A helical surface that mixes exposed hydrophobic side chains with charges of both signs poses an awkward problem: a binder has to cover the leucines and methionine without burying the neighbouring arginines and carboxylates unpaired. This was the surface presented to a nanobody by an FCD domain-containing protein from Paraburkholderia.

Target sequence: MERLFLTRSRAIEKIMVRRRVVSDALDDRHATDTDALRAELAELERMLLDVRAGRANEFVIHESVAQHCFVMPD

Starting nanobody: QVQLQESGGGLVQPGGSLRLSCAASGFIFSYYSMSWVRQAPGEGREWVSSITPSGGDKYYADSVKGRFTIARDNVKNTLYLLMDSLKSDDTAVYYCARFFFGDYGESWGQGTQVTVSS

In silico complex, binder last:
């Protein structure tokens, strides 16, 4: 598991990039495992709101390897 | 192909109410959060409200909190914005979007004009 320390804006950017990947996968007409993709999409969108509001200081992004992200104080 | 079509705008007096609708097609509506975004002439886009795929959680900009209500009907594939206590500052074209955060959005309708004027 990688550990990343990010500014708030970098954390938001990282979540948005992952959200785009998940959203594109859900739009695929041949998509399988859509329940898992839908759950991840919802969590990523919740993470965006919580990080912007300062309600969350850490999150996990699941890519080729899991990444544990820590949001640094501004 | 994703299609979103807003309706229900119009001219109202301050203190009035409107209900906006957004008909969605070309994607599985219940999979996605939805947002309302507005744009006044000569200004940038302003996020108004968002709702989760199930409708279980709703979010509002401070400027509309307590006056606007977002809702969705996943059977009819329709997003709603109930606007009460309208003010002149609410005058804008209102768009529904499949996603909007910051100044980024994925898909937009053509918009519906809301004008609040005495």
């Amino acid at each position: 598991m990688e550990r990343l320390f990010l500014t708030r804006s970098r954390a938001i950017e990282k979540i948005m990039v992952r959200r785009r990947v998940v959203s594109d996968a859900l739009d695929d007409r041949h998509a399988t495992d859509t329940d898992a993709l839908r759950a991840e999409l919802a969590e990523l969108e919740r993470m965006l709101l919580d990080v912007r509001a300062g309600r969350a200081n850490e999150f996990v992004i699941h890519e080729s390897v899991a990444q544990h992200c820590f949001v640094m104080p501004d | 192909q994703v299609q979103l079509q807003e309706s229900g705008g119009g001219l109202v007096q301050p203190g009035g109410s409107l209900r906006l609708s957004c008909a969605a097609s070309g994607f599985i509506f219940s999979y996605y959060s939805m947002s309302w975004v507005r744009q006044a002439p000569g200004e940038g886009r302003e996020w108004v409200s968002s709702i989760t795929p199930s409708g279980g959680d709703k979010y509002y900009a401070d400027s509309v909190k307590g006056r606007f209500t977002i809702a969705r009907d996943n059977v009819k594939n329709t997003l709603y914005l109930l606007m009460d206590s309208l003010k002149s500052d609410d005058t804008a074209v209102y768009y529904c979007a499949r996603f909007f955060f910051g100044d980024y959005g994925e898909s937009w309708g053509q918009g519906t004009q809301v004008t609040v004027s005495s």

Nothing here was measured: the structures were computed, and each change in binding reflects how a structure prediction model rated that variant's interface. Residues are numbered sequentially along each chain, not by an antibody scheme.

In the starting model, the first reference, the binder's CDR1 laid Y31 against target L26 and R38, while its Y32 and S33 hydrogen-bonded to target D27 and E45, respectively. CDR3 brought the rings of F99, F101 and Y104 to the surface, flanked by salt bridges from its R98 to target D27 and its E106 to target R19. All swaps were in the binder.

## Candidate 1: positions 53 and 104

P53→A + Y104→W was predicted to be neutral, so the reference stayed. Neither proline nor alanine at 53 made a lasting contact. Binder Y104 had rested on target M16 and hydrogen-bonded to R20; tryptophan gave up that bond and spread across E13 and M16, perhaps an even trade. Binder Y59 also reached target R55.

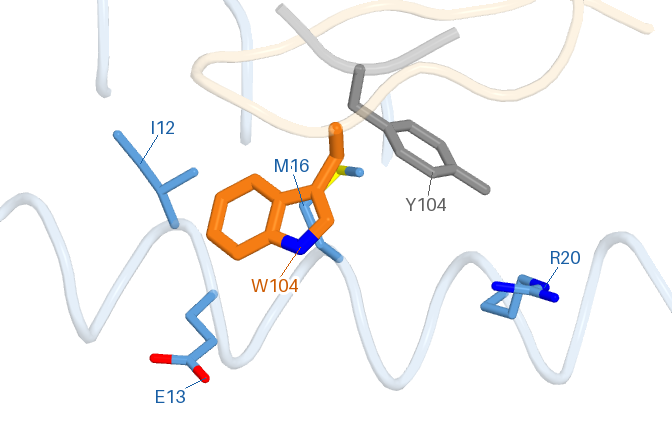
Y104→W beside target I12, E13, M16 and R20, with the old side chain gray, the new one orange and target residues blue. In every panel, a dashed line is a polar contact in that particular model; some don't hold up in repeat predictions, and the text doesn't count them.

## Candidate 2: positions 98 and 99

R98→G + F99→Y was predicted to weaken binding and was dropped. Binder R98 had paired with target D27, and F99 had lain against target R19, E45 and L48. The variant could not be placed reliably. Losing the salt bridge was a plausible cost, but could not be separated from adding the hydroxyl.

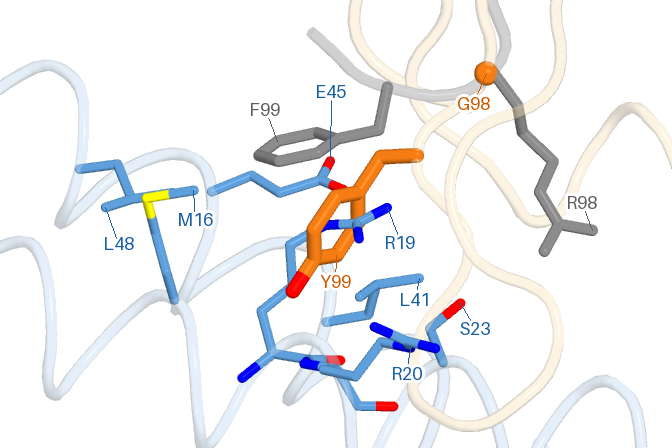
R98→G + F99→Y laid onto the reference pose, near target R19, S23, E45 and L48.

## Candidate 3: positions 99 and 104

F99→G + Y104→W was predicted to be strongly beneficial, and both swaps passed into a new reference. Glycine only grazed target R19 and E45, while W104 covered target E13 and M16 and made a backbone hydrogen bond to R20.

The pose shifted. Binder Y32 settled against target S23 and L26, and binder F100 gained a backbone hydrogen bond to target R19. In exchange, binder F101 left target I12 and binder E106 lost its salt bridge. Removing the ring at 99 may have let the loop seat its main chain against the target. Tryptophan had brought no gain in candidate 1, which suggested a role for glycine, although neither swap was tested alone.

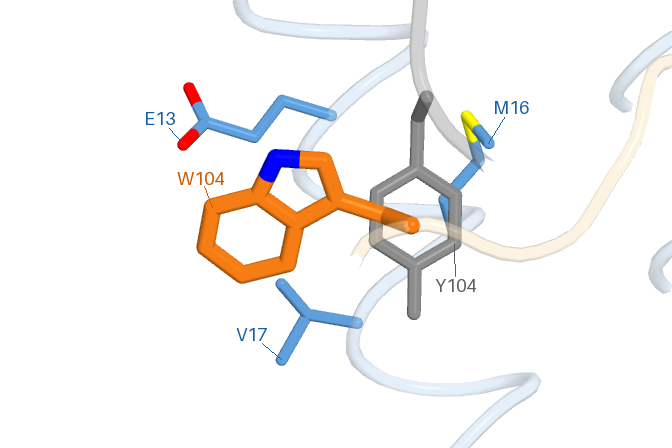
Y104→W at target E13, M16 and V17, with the old binder superposed on the new pose.

## Candidate 4: positions 102 and 104

G102→V + W104→Y was predicted to weaken binding sharply and was not kept. The backbone of binder G102 had hydrogen-bonded to target R19, whereas valine merely brushed M16. Tyrosine at 104 retained the backbone bond to target R20 but lost the packing against E13 and M16. Either loss could have mattered.

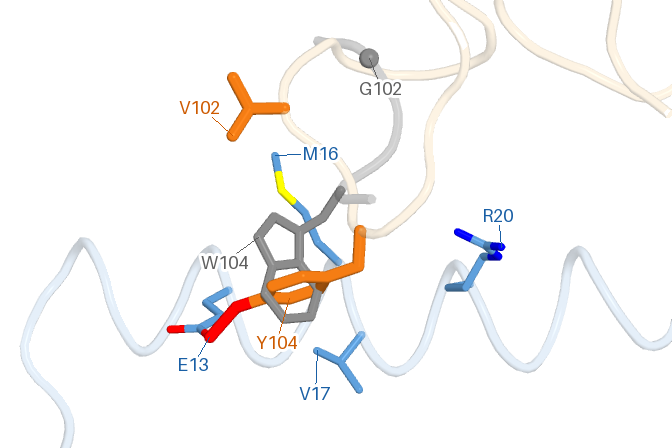
G102→V + W104→Y alongside target E13, M16, V17 and R20.

## Candidate 5: positions 104 and 105

The prediction for W104→Y + G105→A was strongly deleterious, and the reference stood. No trustworthy pose emerged. The smaller ring may have covered target E13 and M16 less well. Binder G105 had hardly touched target R20, so any cost of alanine might have come from restricting the backbone.

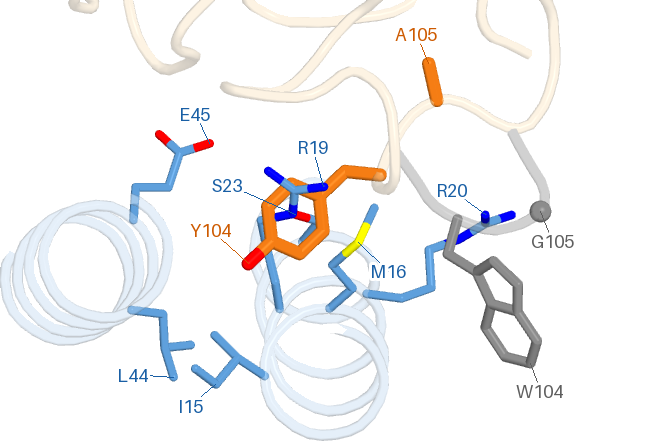
W104→Y + G105→A overlaid on the reference pose, with target M16, R19, R20 and S23.

## Candidate 6: positions 27 and 31

With F27→Y + Y31→E, binding was predicted to weaken greatly, and both swaps were discarded. Binder F27 had only skimmed target D27, but binder Y31 had leaned on target L26 and R38. Glutamate could in principle pair with that arginine, yet would replace a ring poorly against leucine. Without a dependable pose, this remained conjecture.

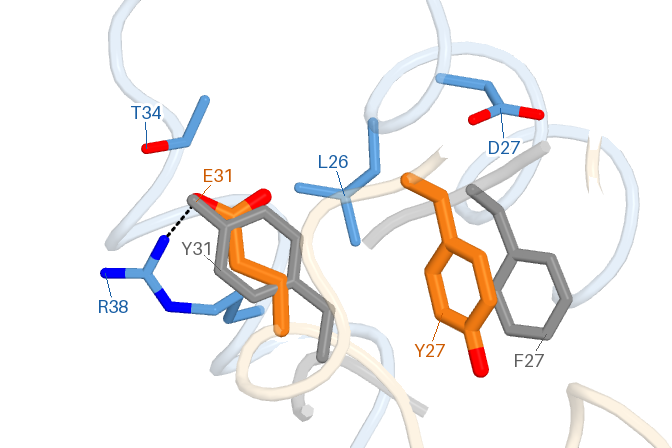
F27→Y + Y31→E near target L26, D27, T34 and R38.

## Candidate 7: positions 32 and 103

Y32→M + D103→E was predicted to be highly deleterious and was set aside. Binder Y32 had packed against target S23, L26 and L41 while hydrogen-bonding to D27 and the S23 backbone, a dual role that methionine is ill equipped to fill. Glutamate at 103 kept the charge but lengthened a side chain that had paired with target R19. The pose was too uncertain to show the new contacts.

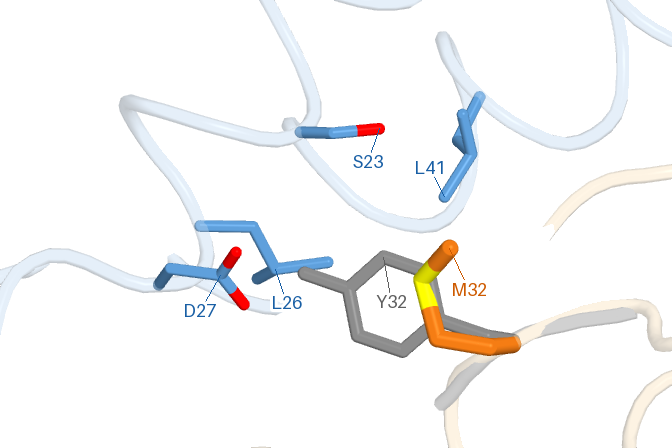
Y32→M placed on the reference pose among target S23, L26, D27 and L41.

## Candidate 8: positions 27 and 101

F27→Y + F101→I was predicted to weaken binding substantially, leaving the reference unchanged. Binder position 27 stayed marginal with either ring. F101 had spanned target L48, L49 and R52, but isoleucine reached only R52. Further along the loop, G102 lost its bond to target R19, and W104 lost target M16 and R20, suggesting that the phenyl ring helped hold its neighbours in place.

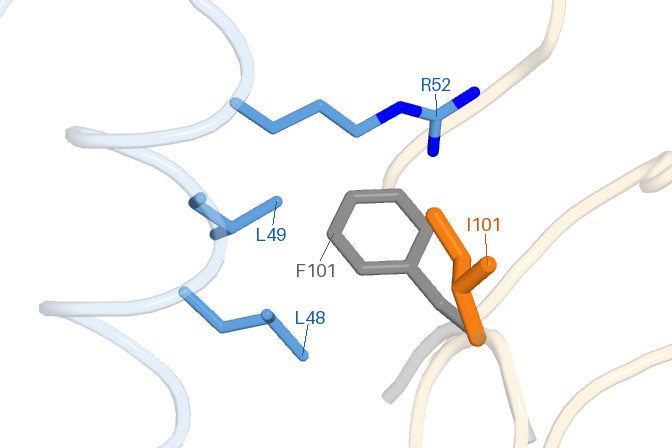
F101→I opposite target L48, L49 and R52.

## Candidate 9: positions 100 and 101

The pair F100→W + F101→L was predicted to be strongly deleterious and went no further. Binder F100 had rested on target E45, with backbone hydrogen bonds to R19 and E45. The variant had no reliable placement. A bulkier ring might have disturbed those bonds, or leucine at 101 might have covered target L48, L49 and R52 too sparsely.

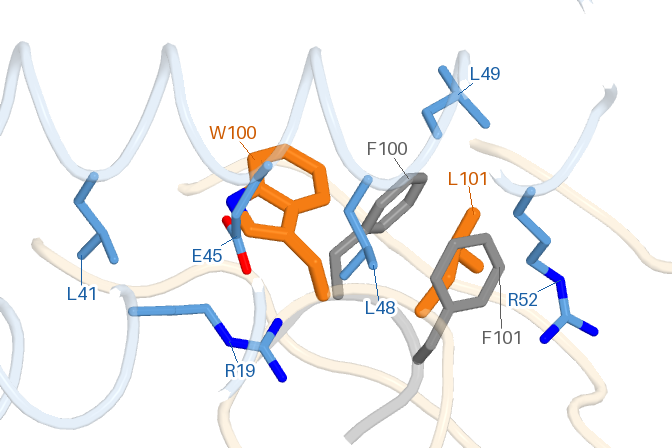
F100→W + F101→L laid onto the reference pose, beside target R19, E45, L48, L49 and R52.

## Candidate 10: position 100

On its own, F100→V was predicted to strengthen binding, and it joined G99 and W104 in the reference. Valine preserved the backbone bonds to target R19 and E45 and the packing against E45, and added contact with L49. Binder F101 now reached target M16, although W104 lost its backbone bond to target R20. A compact, β-branched side chain apparently fitted better at a position where the main chain did the polar work.

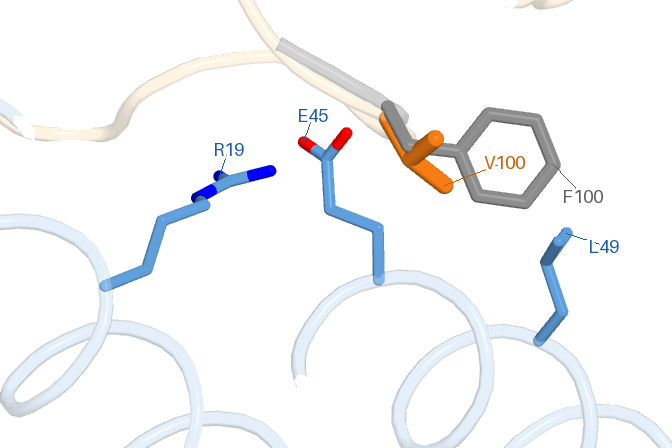
F100→V next to target R19, E45 and L49.

## Candidate 11: position 105

A large weakening of binding was predicted for G105→E, which was not adopted. Although glycine had sat at the edge of target R20, glutamate found no stable partner. Binder D103 switched its salt bridge from target R20 to R19, and binder V100 and G102 lost their backbone bonds to R19. The damage therefore seemed indirect, passed through the shape of the loop.

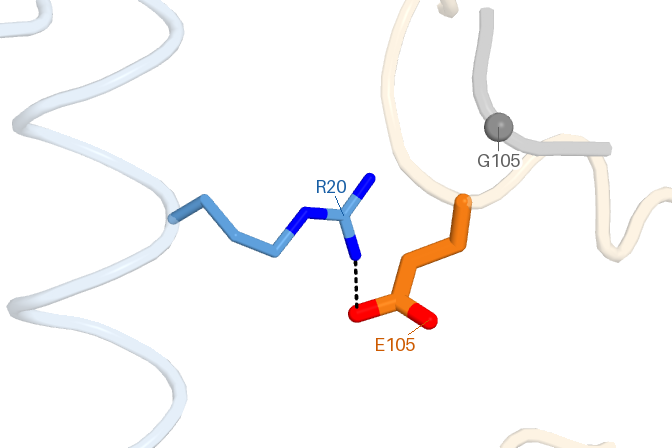
G105→E near target R20, with the old binder superposed on the new pose.

## Candidate 12: positions 32 and 33

Y32→M + S33→N was predicted to be severely deleterious, so the reference held. The swaps removed both the phenol that had engaged target S23, L26, D27 and L41 and the serine that had hydrogen-bonded to target E45. With no credible pose, this candidate alone could not distinguish their effects.

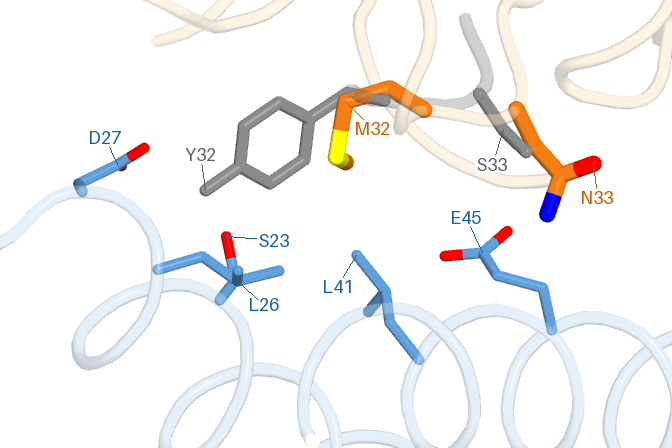
Y32→M + S33→N facing target S23, L26, D27, L41 and E45.

## Candidate 13: positions 99 and 104

For G99→K + W104→F, the prediction was much weaker binding, and neither swap was retained. The nanobody took a different pose. Lysine made no persistent contact, even with target E45, which glycine had grazed. Phenylalanine lay on target R10 and E13 rather than E13 and M16. The former pose may have lacked room for lysine, or depended on the larger indole.

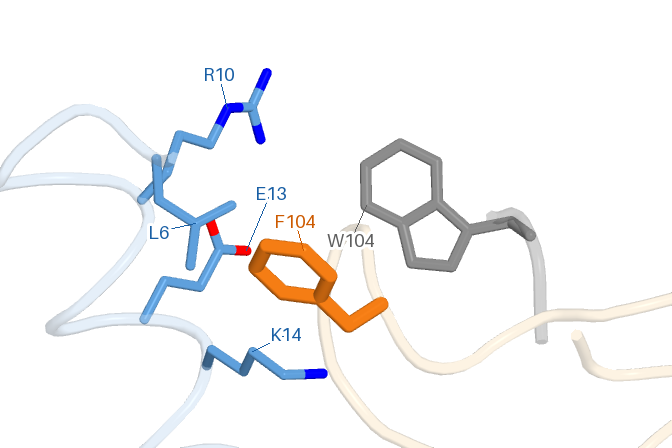
W104→F by target L6, R10, E13 and K14, with the old binder laid onto the new pose.

## Candidate 14: positions 32 and 100

Y32→H + V100→E was predicted to weaken binding drastically and was rejected. The model could not settle on a pose, so only the old contacts offered clues. Glutamate at 100 would have brought a negative charge beside target E45, and histidine might have been too short to reproduce tyrosine's bonds to target S23 and D27.

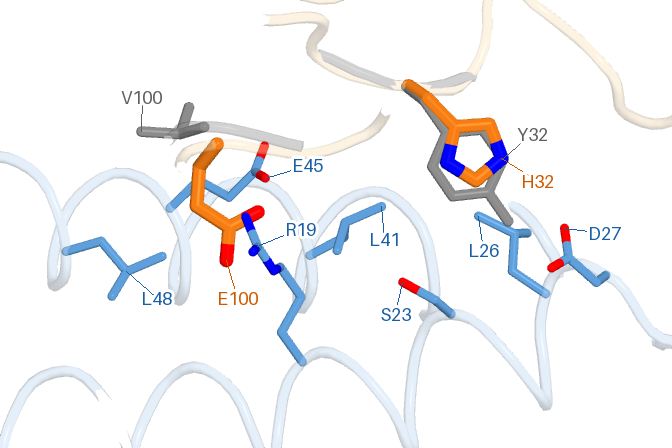
Y32→H + V100→E overlaid on the reference pose, with target R19, S23, L26, D27 and E45.

## Candidate 15: positions 100 and 105

Together, V100→N + G105→Q were predicted to be highly deleterious, and the reference remained. The variant's placement was uncertain. Asparagine put a polar amide where valine had met target E45 and L49, while glutamine replaced the flexible glycine near target R20 that had already proved sensitive in candidate 11. Both could have contributed.

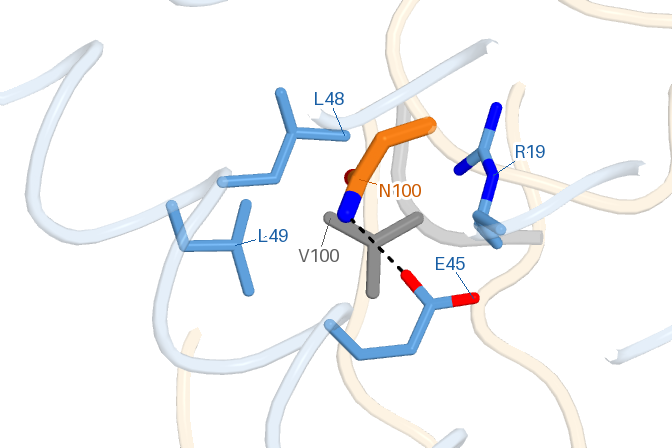
V100→N among target R19, E45, L48 and L49.

## Candidate 16: positions 99 and 104

G99→Q + W104→V was predicted to weaken binding greatly and was dropped. No convincing pose was found. Glutamine restored bulk near target R19 and E45, and valine offered far less surface than an indole to target E13 and M16, so the pair plausibly undid the fit reached in candidate 3.

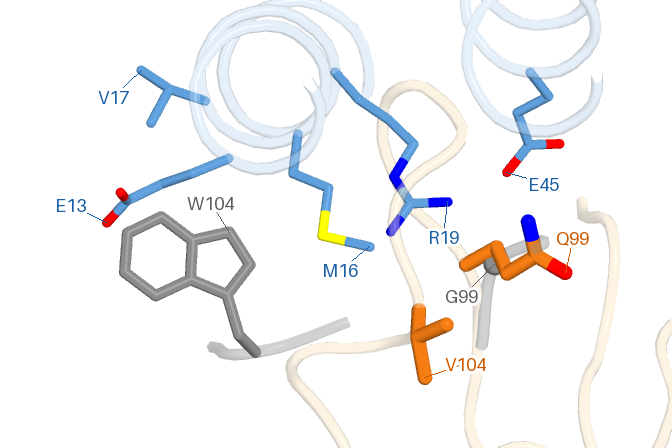
G99→Q + W104→V placed on the reference pose, near target E13, M16, V17, R19 and E45.

## Candidate 17: position 33

S33→N alone was predicted to be neutral and was not carried forward. Asparagine packed against target E45 instead of hydrogen-bonding to it, so serine's bond appeared replaceable. This pointed to Y32→M as the likelier cause of the loss in candidate 12.

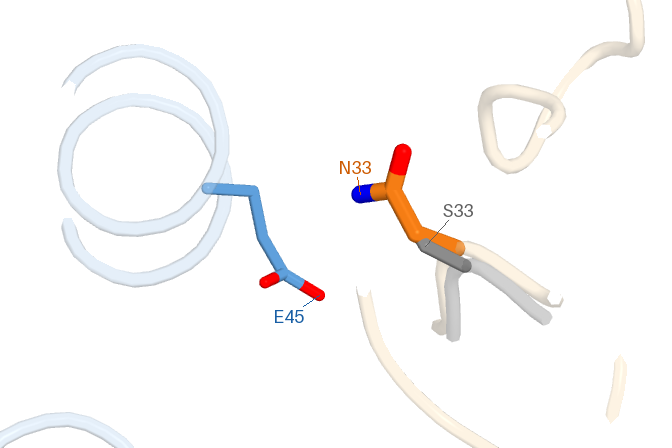
S33→N beside target E45.

## Candidate 18: position 101

The single swap F101→Q was predicted to be strongly deleterious and was discarded. Glutamine still touched target L48 and R52, and added a hydrogen bond to R52 and a backbone bond to R19, but no longer covered M16 or L49. Binder Y32 also lost target L26, and binder G102 its bond to R19. The new polar contacts apparently could not repay the lost hydrophobic burial.

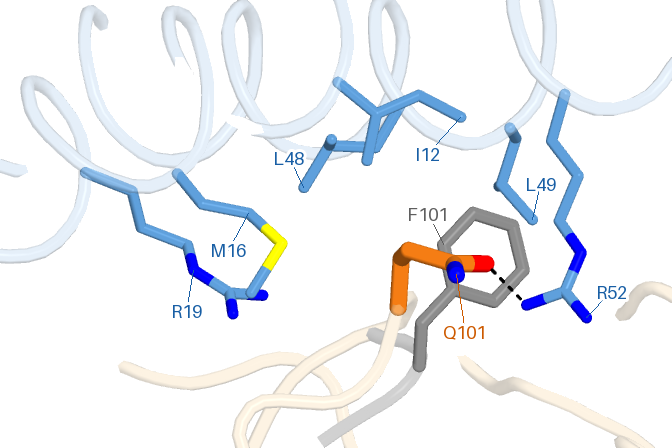
F101→Q surrounded by target I12, M16, R19, L48, L49 and R52.

## What the predictions favored

The best design was candidate 10, carrying F99→G + F100→V + Y104→W. It was predicted to bind far more strongly than the start, and its interface was modelled with confidence.

Final nanobody: QVQLQESGGGLVQPGGSLRLSCAASGFIFSYYSMSWVRQAPGEGREWVSSITPSGGDKYYADSVKGRFTIARDNVKNTLYLLMDSLKSDDTAVYYCARGVFGDWGESWGQGTQVTVSS

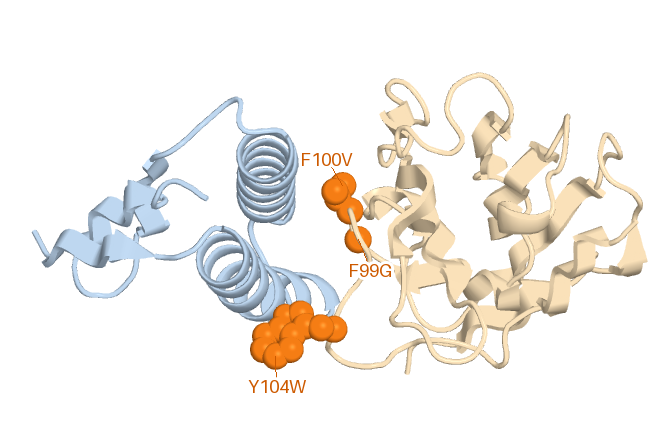
The whole final complex, with the target pale blue, the binder pale orange and the side chains changed by F99→G + F100→V + Y104→W as orange spheres.

The predictions favored aromatic side chains over the target's hydrophobic patches. The clearest case was binder F101, across target M16, L48, L49 and R52. Evidence from paired swaps also supported binder W104 over target E13 and M16, binder Y32 packing and hydrogen-bonding around target S23, L26 and D27, and, more tentatively, binder Y31 against target L26 and R38. Binder R98 and D103 supplied opposite charges for target D27 and R20, while position 33 accepted serine or asparagine.

Between the CDR3 rings, the predictions favored small residues: valine at 100 and glycine at 99, 102 and 105, an arrangement in which the main chain hydrogen-bonded to target R19 and E45. The changes to avoid were added bulk at those glycines, polar or acidic side chains at 100, and smaller or more polar replacements for the aromatic anchors.